Client: The target is a DUF192 domain-containing protein from a Candidatus Pacearchaeota archaeon: MVVDFSFKLKNKIITLKVKKLTTIMQQSSGLMFKKKSPSLLFIQKKPVRHSIHSFFCKPFIAIWLLNDKIIDIKLINSNQASIKPKEKFNKLLEIPNNTKEFKEILKFVDDTANI

The starting binder is a nanobody, numbered sequentially along its chain: QVQLVESGGGSVQAGGSLRLSCAASGYSISNYFMAWFRQAPGKGDERVAVIDAGDGATNYADSVKGRFTISQDNAKNTVYLQMNSLKPEDTALYYCASSRYLGLSSSFENWGQGTQVTVSS

Predicted structure:
């Protein structure tokens, strides 16, 4: 089910369409082996600091949130193992490189990397 | 007790303008995200605009970008929706809502009763 999700990035409100997923184990095939995918929003009941990987994934932007505030944002290239956010999160947003929002949001990733 | 009361709805010809108001009571809007939603007959709710009343950051649905402007007057504890270049498809019941957090649309906690906007050809 595709829904709207919004968050603050710097001083801007960004809204995009996401497919909502409730557990990582139920969605173990998230972006794996896909040429095209909608943006994915993984929701956890409790804050966690689990790793993710990008094996067999095309590049995507990962945004980790705690209570809808961004705690980490990274451009994830293919075939990276054991990627962790800086702090615990209860939502993970994955924005695949095929989406129109990827290019727009990528500008903020580059700026965040220099802060 | 938190309340949101919309006003300013009405009938207008296509190409016309209307300004909606949303007066909040029971709390200060300055620490909230404020939004306008609309529901057209036979359709689900659409969030047309949102503002962070603390810093003025906004976001608009693609269907209304360039035509609608959300704004605030914190002294009056009120949020506005200026609607220009109105089209028949803008006909809907317009709702004001507030939340302390962004996220999914289900995060909005307080809702007004709505004000009707009708745009004729």
């Amino acid at each position: 089910m595709v829904v709207d999700f919004s968050f603050k990035l710097k001083n801007k409100i960004i809204t995009l369409k996401v497919k909502k997923l409730t557990t990582i184990m139920q969605q173990s095939s998230g972006l794996m082996f896909k040429k095209k995918s909608p943006s994915l929003l993984f929701i956890q009941k409790k804050p966690v600091r689990h790793s993710i990987h990008s094996f067999f994934c095309k590049p995507f932007i990962a945004i980790w949130l705690l209570n809808d505030k961004i705690i980490d944002i990274k451009l994830i290239n293919s075939n990276q193992a054991s990627i962790k956010p800086k702090e615990k999160f209860n939502k993970l947003l994955e924005i695949p490189n095929n989406t129109k929002e990827f290019k727009e949001i990528l500008k903020f990733v580059d700026d965040t990397a220099n802060i | 007790q938190v309340q949101l009361v919309e006003s300013g709805g009405g009938s207008v010809q296509a190409g016309g303008s209307l300004r909606l108001s949303c007066a909040a009571s029971g709390y200060s809007i300055s620490n909230y995200f404020m939004a306008w939603f609309r529901q057209a007959p036979g359709k689900g709710d659409e969030r047309v605009a949102v503002i962070d009343a603390g810093d003025g950051a906004t976001n608009y649905a693609d269907s209304v970008k360039g035509r609608f402007t959300i704004s605030q007057d914190n002294a009056k504890n009120t949020v506005y929706l200026q609607m220009n270049s109105l089209k028949p498809e803008d006909t809907a019941l317009y709702y004001c809502a507030s939340s302390r957090y962004l996220g999914l649309s289900s995060s909005f906690e307080n809702w007004g009763q709505g004000t009707q906007v009708t745009v004729s050809s």

How does it sit?

Consultant: All structures and binding outcomes here are computed, not measured. The nanobody lies against the target's strands. Its Phe33 in CDR1, Val50, Ala57 and Asn59 in CDR2, and Leu102 in CDR3 gather around target Ile13. Binder Asp52 and Asp55 form salt bridges with target Lys8, while binder Gly103 and Leu104 meet target Ser6 and Phe5, respectively. From the framework, Arg47 hydrogen-bonds to target Ser6 and Thr15, and Asp62 pairs with target Lys100.

Client: That is our baseline, then. Binder Leu102 rests against target Ser6, Phe7, Lys8 and Ile13. In what direction, if any, would L102W move binding?

Consultant: Sharply downward, by prediction. No reliable binding arrangement emerges; the indole is probably too bulky for leucine's space.

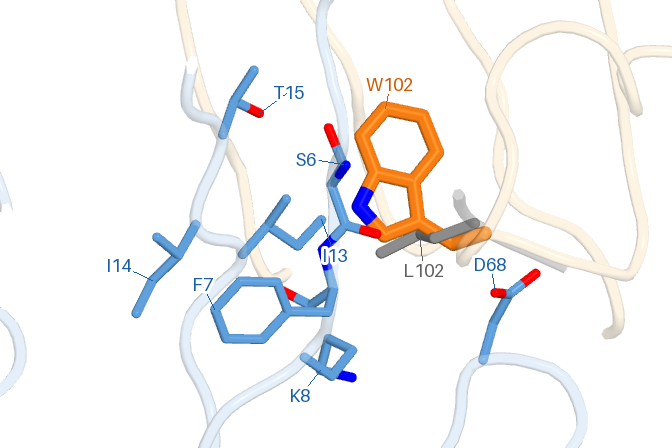
L102W overlaid on the baseline pose, with the old side chain gray, the new one orange, and target residues including Ser6, Phe7, Lys8 and Ile13 blue. Dashes in these pictures mark polar contacts in a single prediction; the text counts only contacts that most of the models share.

Client: Binder Phe33 contacts target Lys8 and Ile13, and Ser107 grazes target Asp68. Is F33L/S107Y expected to enhance or reduce affinity?

Consultant: It is expected to reduce it greatly, leaving the nanobody's placement uncertain. Losing the aromatic face at 33 may matter, but either mutation could be responsible.

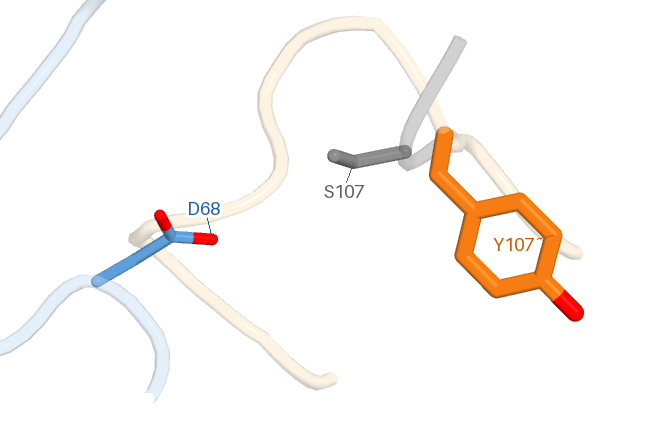
S107Y overlaid on the baseline pose near target Asp68.

Client: Binder Val50 touches target Ile13, and Gly103 shares a backbone hydrogen bond with target Ser6. How would you characterise the impact of V50R/G103L on the bound state?

Consultant: The modelled complex is strongly destabilised, with no dependable geometry. Arginine may bring charge into a nonpolar contact, and leucine may crowd the backbone pairing.

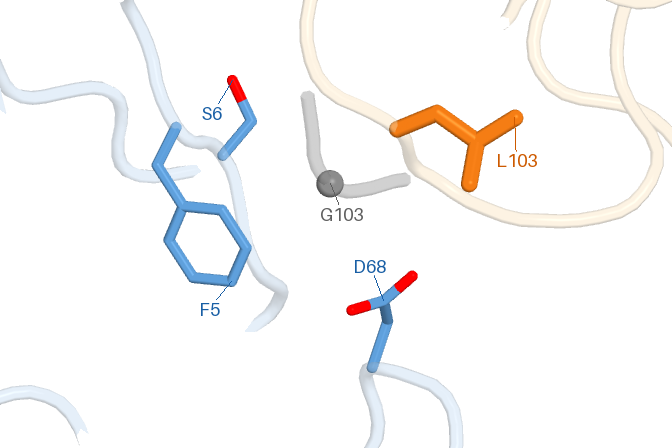
G103L overlaid on the baseline pose near target Phe5, Ser6 and Asp68.

Client: F33A/L104M changes the binder's contacts with target Lys8 and Ile13, and with Phe5. Which way would binding move?

Consultant: Far downward, the predictions say, and no clear pose remains. Alanine plausibly leaves a gap beside target Ile13, though methionine's part cannot be separated.

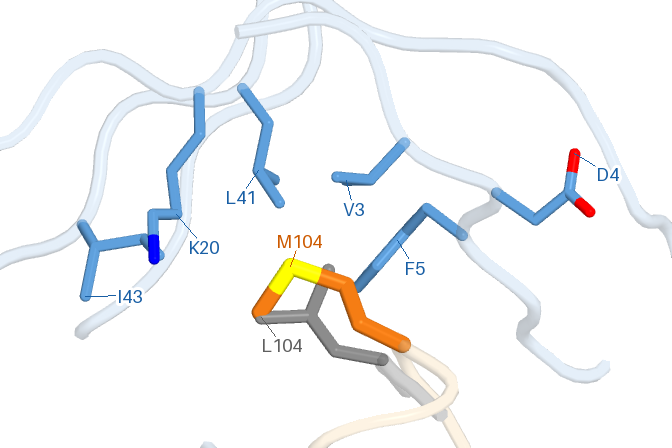
L104M with target Phe5, Lys20 and Leu41.

Client: F33M/D55Y replaces that same binder ring and an aspartate paired with target Lys8. Is it affinity-enhancing or affinity-reducing?

Consultant: Expected to be heavily reducing. The new contacts are unresolved, but losing a rigid ring and a negative charge could undermine the hold on that lysine.

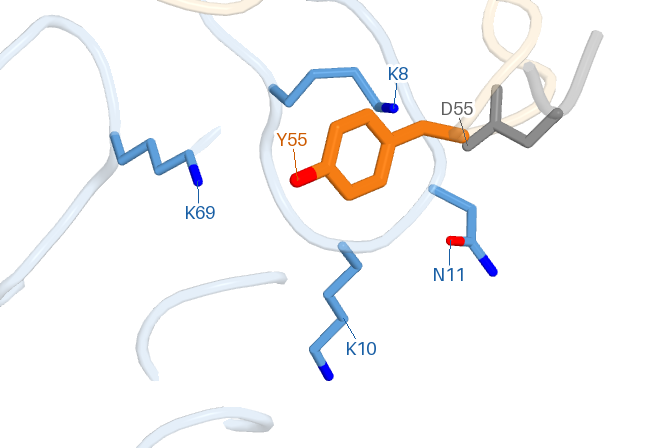
D55Y overlaid on the baseline pose near target Lys8 and Asn11.

Client: L102T/G103M alters the binder's packing around target Phe7 and Ile13 and the glycine bonded to target Ser6. What happens to the bound state?

Consultant: It is predicted to be severely destabilised, without a settled orientation. Threonine offers less nonpolar surface, and methionine may not fit where glycine does.

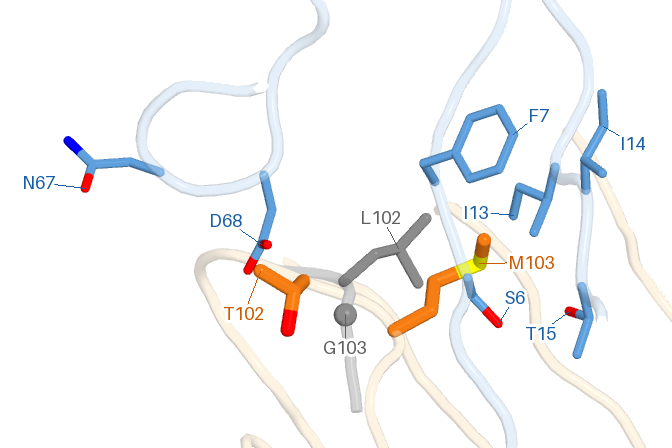
L102T/G103M overlaid on the baseline pose near target Ser6, Phe7 and Ile13.

Client: Binder Asp55 pairs with target Lys8, while Tyr101 brushes target Asn67 and Asp68. Where would D55V/Y101D take binding?

Consultant: Steeply downward in the prediction, with no trustworthy pose. Valine cannot keep the salt bridge, a plausible cause that this trial does not isolate.

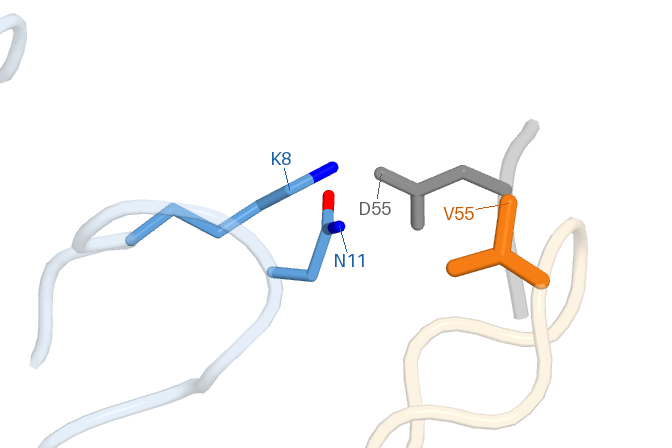
D55V with target Lys8 and Asn11.

Client: Binder Val50 and Leu102 both lean on target Ile13. Should V50M/L102W raise or lower affinity?

Consultant: Predicted affinity falls greatly, and the placement is unclear. L102W does that alone, so this says little about methionine at 50.

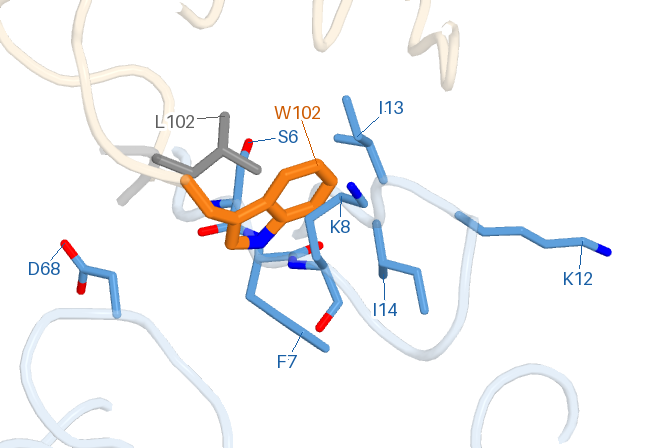
L102W overlaid on the baseline pose near target Phe7, Lys8 and Ile13.

Client: Binder Phe33 sits against target Lys8 and Ile13, and Thr58 only skims the latter. How does F33W/T58M affect the bound state?

Consultant: The computed complex is much less stable and poorly defined. Smaller and larger replacements at 33 both fare badly, suggesting a close fit for phenylalanine, although each comes with another mutation.

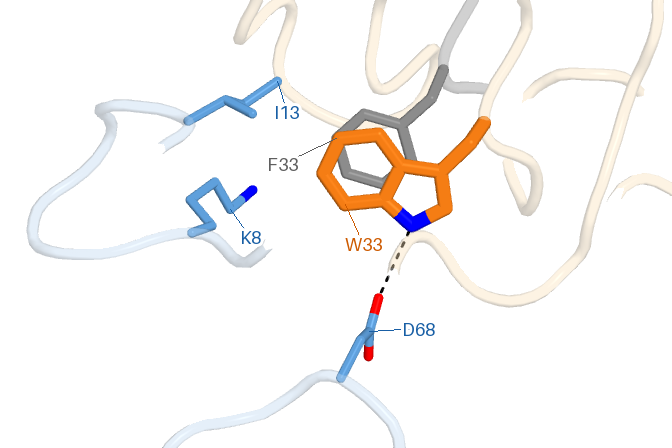
F33W with target Lys8, Ile13 and Asp68.

Client: Binder Ile51 hardly reaches target Ile13. Binder Asn59 lies against it and hydrogen-bonds to its backbone and to target Thr15. In what direction would I51Y/N59S move binding?

Consultant: Upward, by prediction, making this the baseline. Binder Ser59 keeps the packing and the bond to target Thr15 but loses the backbone bond, and Tyr51 stays peripheral. Binder Arg47 gives up target Thr15 for packing and backbone-mediated hydrogen bonds with target Asp4. The smaller serine may let the nanobody settle differently, though the tyrosine could contribute.

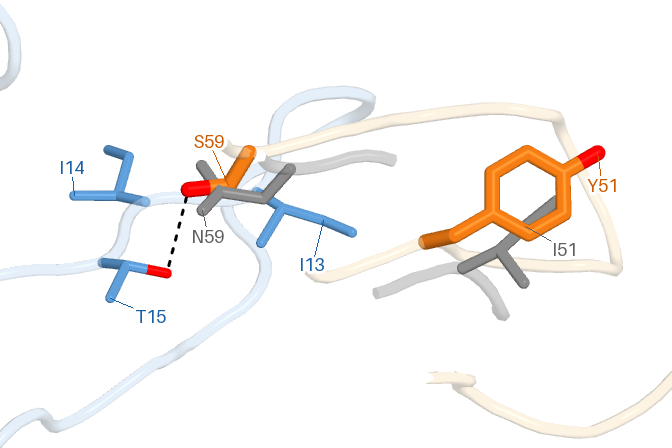
I51Y/N59S with target Ile13, Ile14 and Thr15.

Client: Binder Leu104 now nestles against target Phe5, Lys20 and Leu41. Is L104I expected to enhance or reduce affinity?

Consultant: Expected to reduce it sharply. Ile104 touches target Val3 instead, and binder Arg47 loses its hold on target Asp4. Isoleucine is similarly hydrophobic but branches closer to the backbone, so shape is the likely cause.

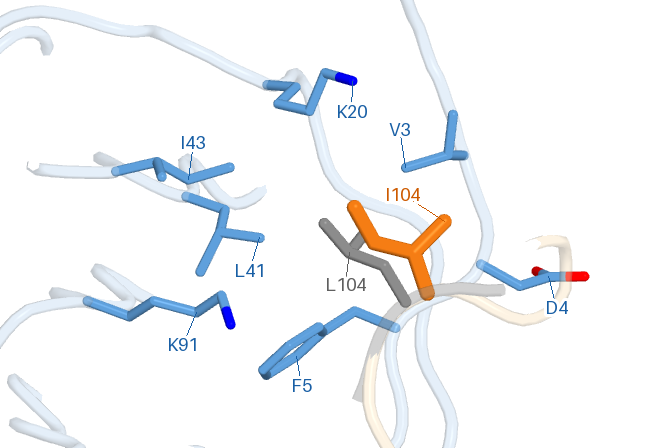
L104I with target Val3, Phe5, Lys20 and Leu41.

Client: Binder Ser105 has no persistent contact with the target. How would you characterise the bound state with S105K?

Consultant: It is predicted to be stabilised, and the mutation joins the baseline. Lysine makes no lasting contact either, so the contacts do not explain the gain.

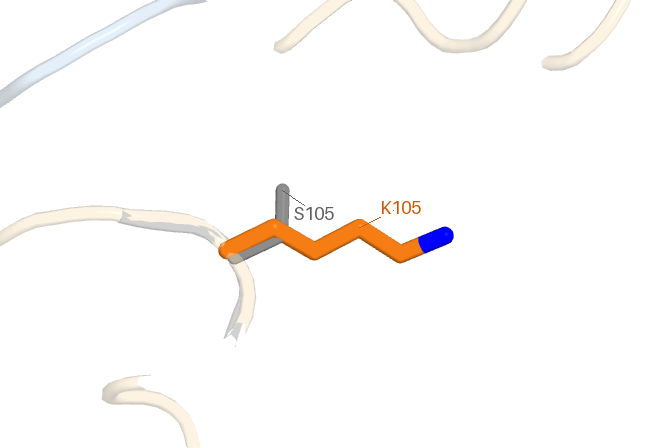
S105K, with no target residue close enough to be drawn.

Client: Binder Phe33 meets target Lys8 and Ile13, and Leu102 meets target Ser6, Phe7 and Ile13. Which way would F33L/L102W move binding?

Consultant: Predicted binding drops a long way, with no convincing pose. Tryptophan probably still crowds the strands, obscuring any effect of F33L.

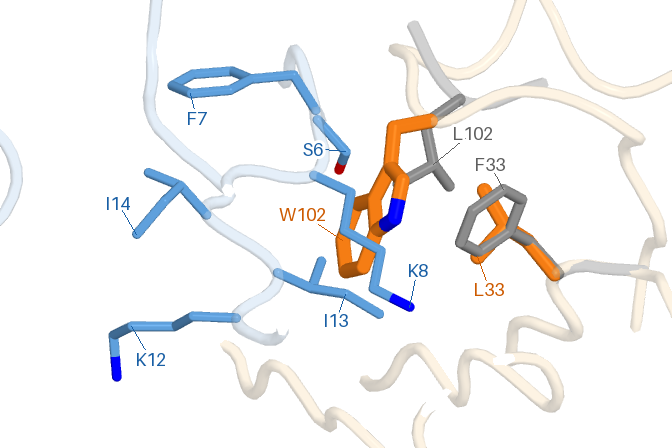
F33L/L102W overlaid on the baseline pose near target Ser6, Phe7, Lys8 and Ile13.

Client: Binder Tyr101 lightly touches target Asp68, to which binder Ser107 now hydrogen-bonds. Is Y101Q/S107D affinity-enhancing or affinity-reducing?

Consultant: Expected to be enhancing, so both mutations enter the baseline. Binder Gln101 packs against target Asp68, which also gains a hydrogen bond from the backbone of binder Leu102. Binder Asp107 forms a salt bridge with target Lys91. Charge pairing and a closer loop fit may both help.

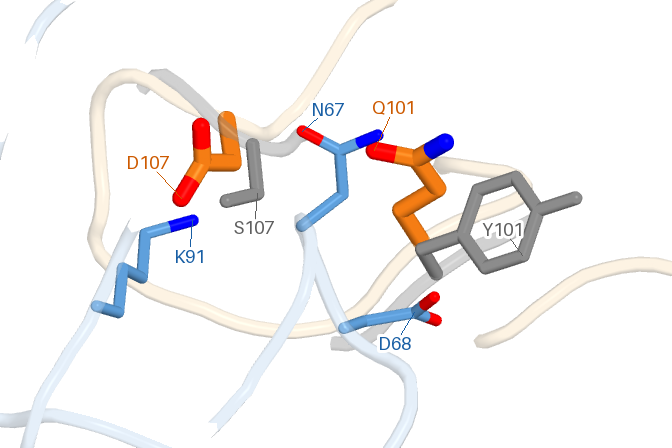
Y101Q/S107D with target Asn67, Asp68 and Lys91.

Client: Binder Ala57 and Ser59 rest on target Ile13, and the serine hydrogen-bonds to target Thr15. What does A57L/S59G do to the bound state?

Consultant: The modelled complex is greatly destabilised. Leu57 reaches target Asn11 as well as Ile13, but Gly59 loses the hydrogen bond and most of its packing. Binder Arg47 also loses its bond to the target's Asp4 backbone, and Leu102 its contact with target Lys8. The missing hydroxyl or the added bulk may shift the interface.

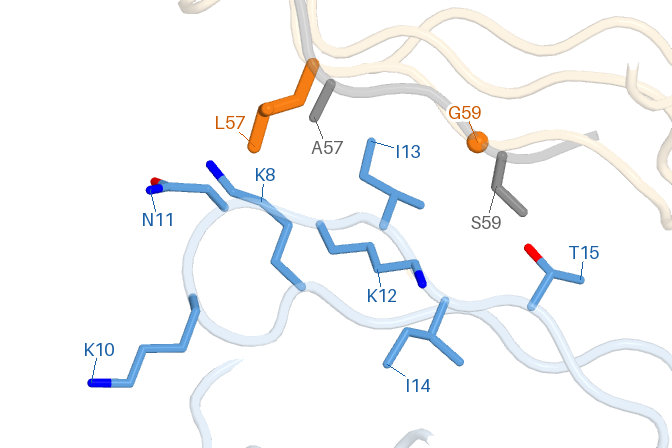
A57L/S59G with target Asn11, Ile13 and Thr15.

Client: Binder Asp55 pairs with target Lys8, and Gly103 with the backbone of target Ser6. In what direction would D55Q/G103L move binding?

Consultant: Far downward, by prediction, without a reliable pose. Glutamine lacks the charge, and leucine may obstruct the backbone's approach; either could account for it.

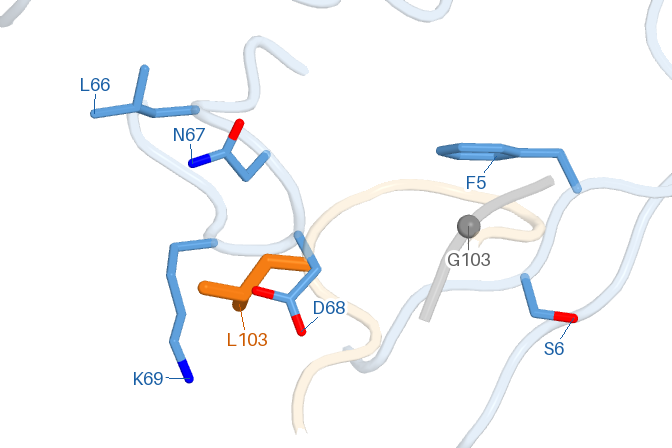
G103L overlaid on the baseline pose near target Phe5, Ser6 and Asp68.

Client: Which design comes out best overall?

Consultant: The one carrying I51Y/N59S/Y101Q/S105K/S107D. It is predicted to bind far better than the start, with a confidently modelled interface.

Its sequence is: QVQLVESGGGSVQAGGSLRLSCAASGYSISNYFMAWFRQAPGKGDERVAVYDAGDGATSYADSVKGRFTISQDNAKNTVYLQMNSLKPEDTALYYCASSRQLGLKSDFENWGQGTQVTVSS

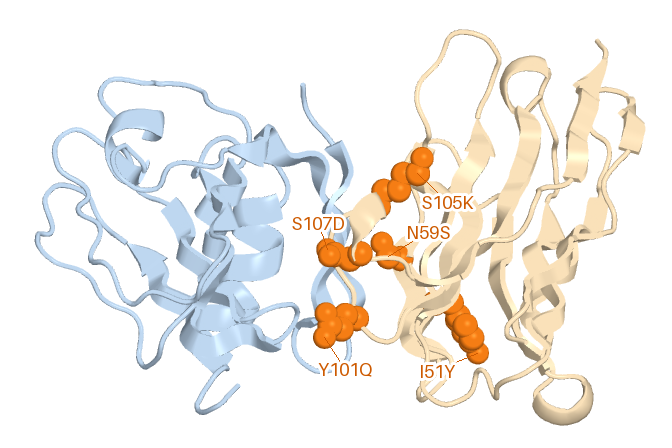
The whole final complex, with the target pale blue, the binder pale orange and the side chains that differ from the start as orange spheres.

Client: What does this target want from a binder?

Consultant: The predictions favour closely fitted packing around target Ile13, supplied by the binder's aromatic Phe33, compact Val50 and Ala57, and Leu102, with the small, polar Ser59 also bonding to target Thr15. They favour glycine at binder position 103 for backbone pairing with target Ser6, and leucine at 104 against target Phe5 and Leu41.

Around that core, they favour acidic binder residues facing target lysines: Asp52 and Asp55 for Lys8, Asp62 for Lys100, and Asp107 for Lys91. Binder Arg47 adds hydrogen bonds to target Asp4 and Ser6, and Gln101 sits against target Asp68.

The clearest things to avoid in the binder are tryptophan at 102 and isoleucine at 104, each predicted to be very costly alone. Replacing Phe33 or Gly103, enlarging Val50, neutralising Asp55, or combining bulk at 57 with glycine at 59 also looks unfavourable, though that evidence comes only from paired mutations.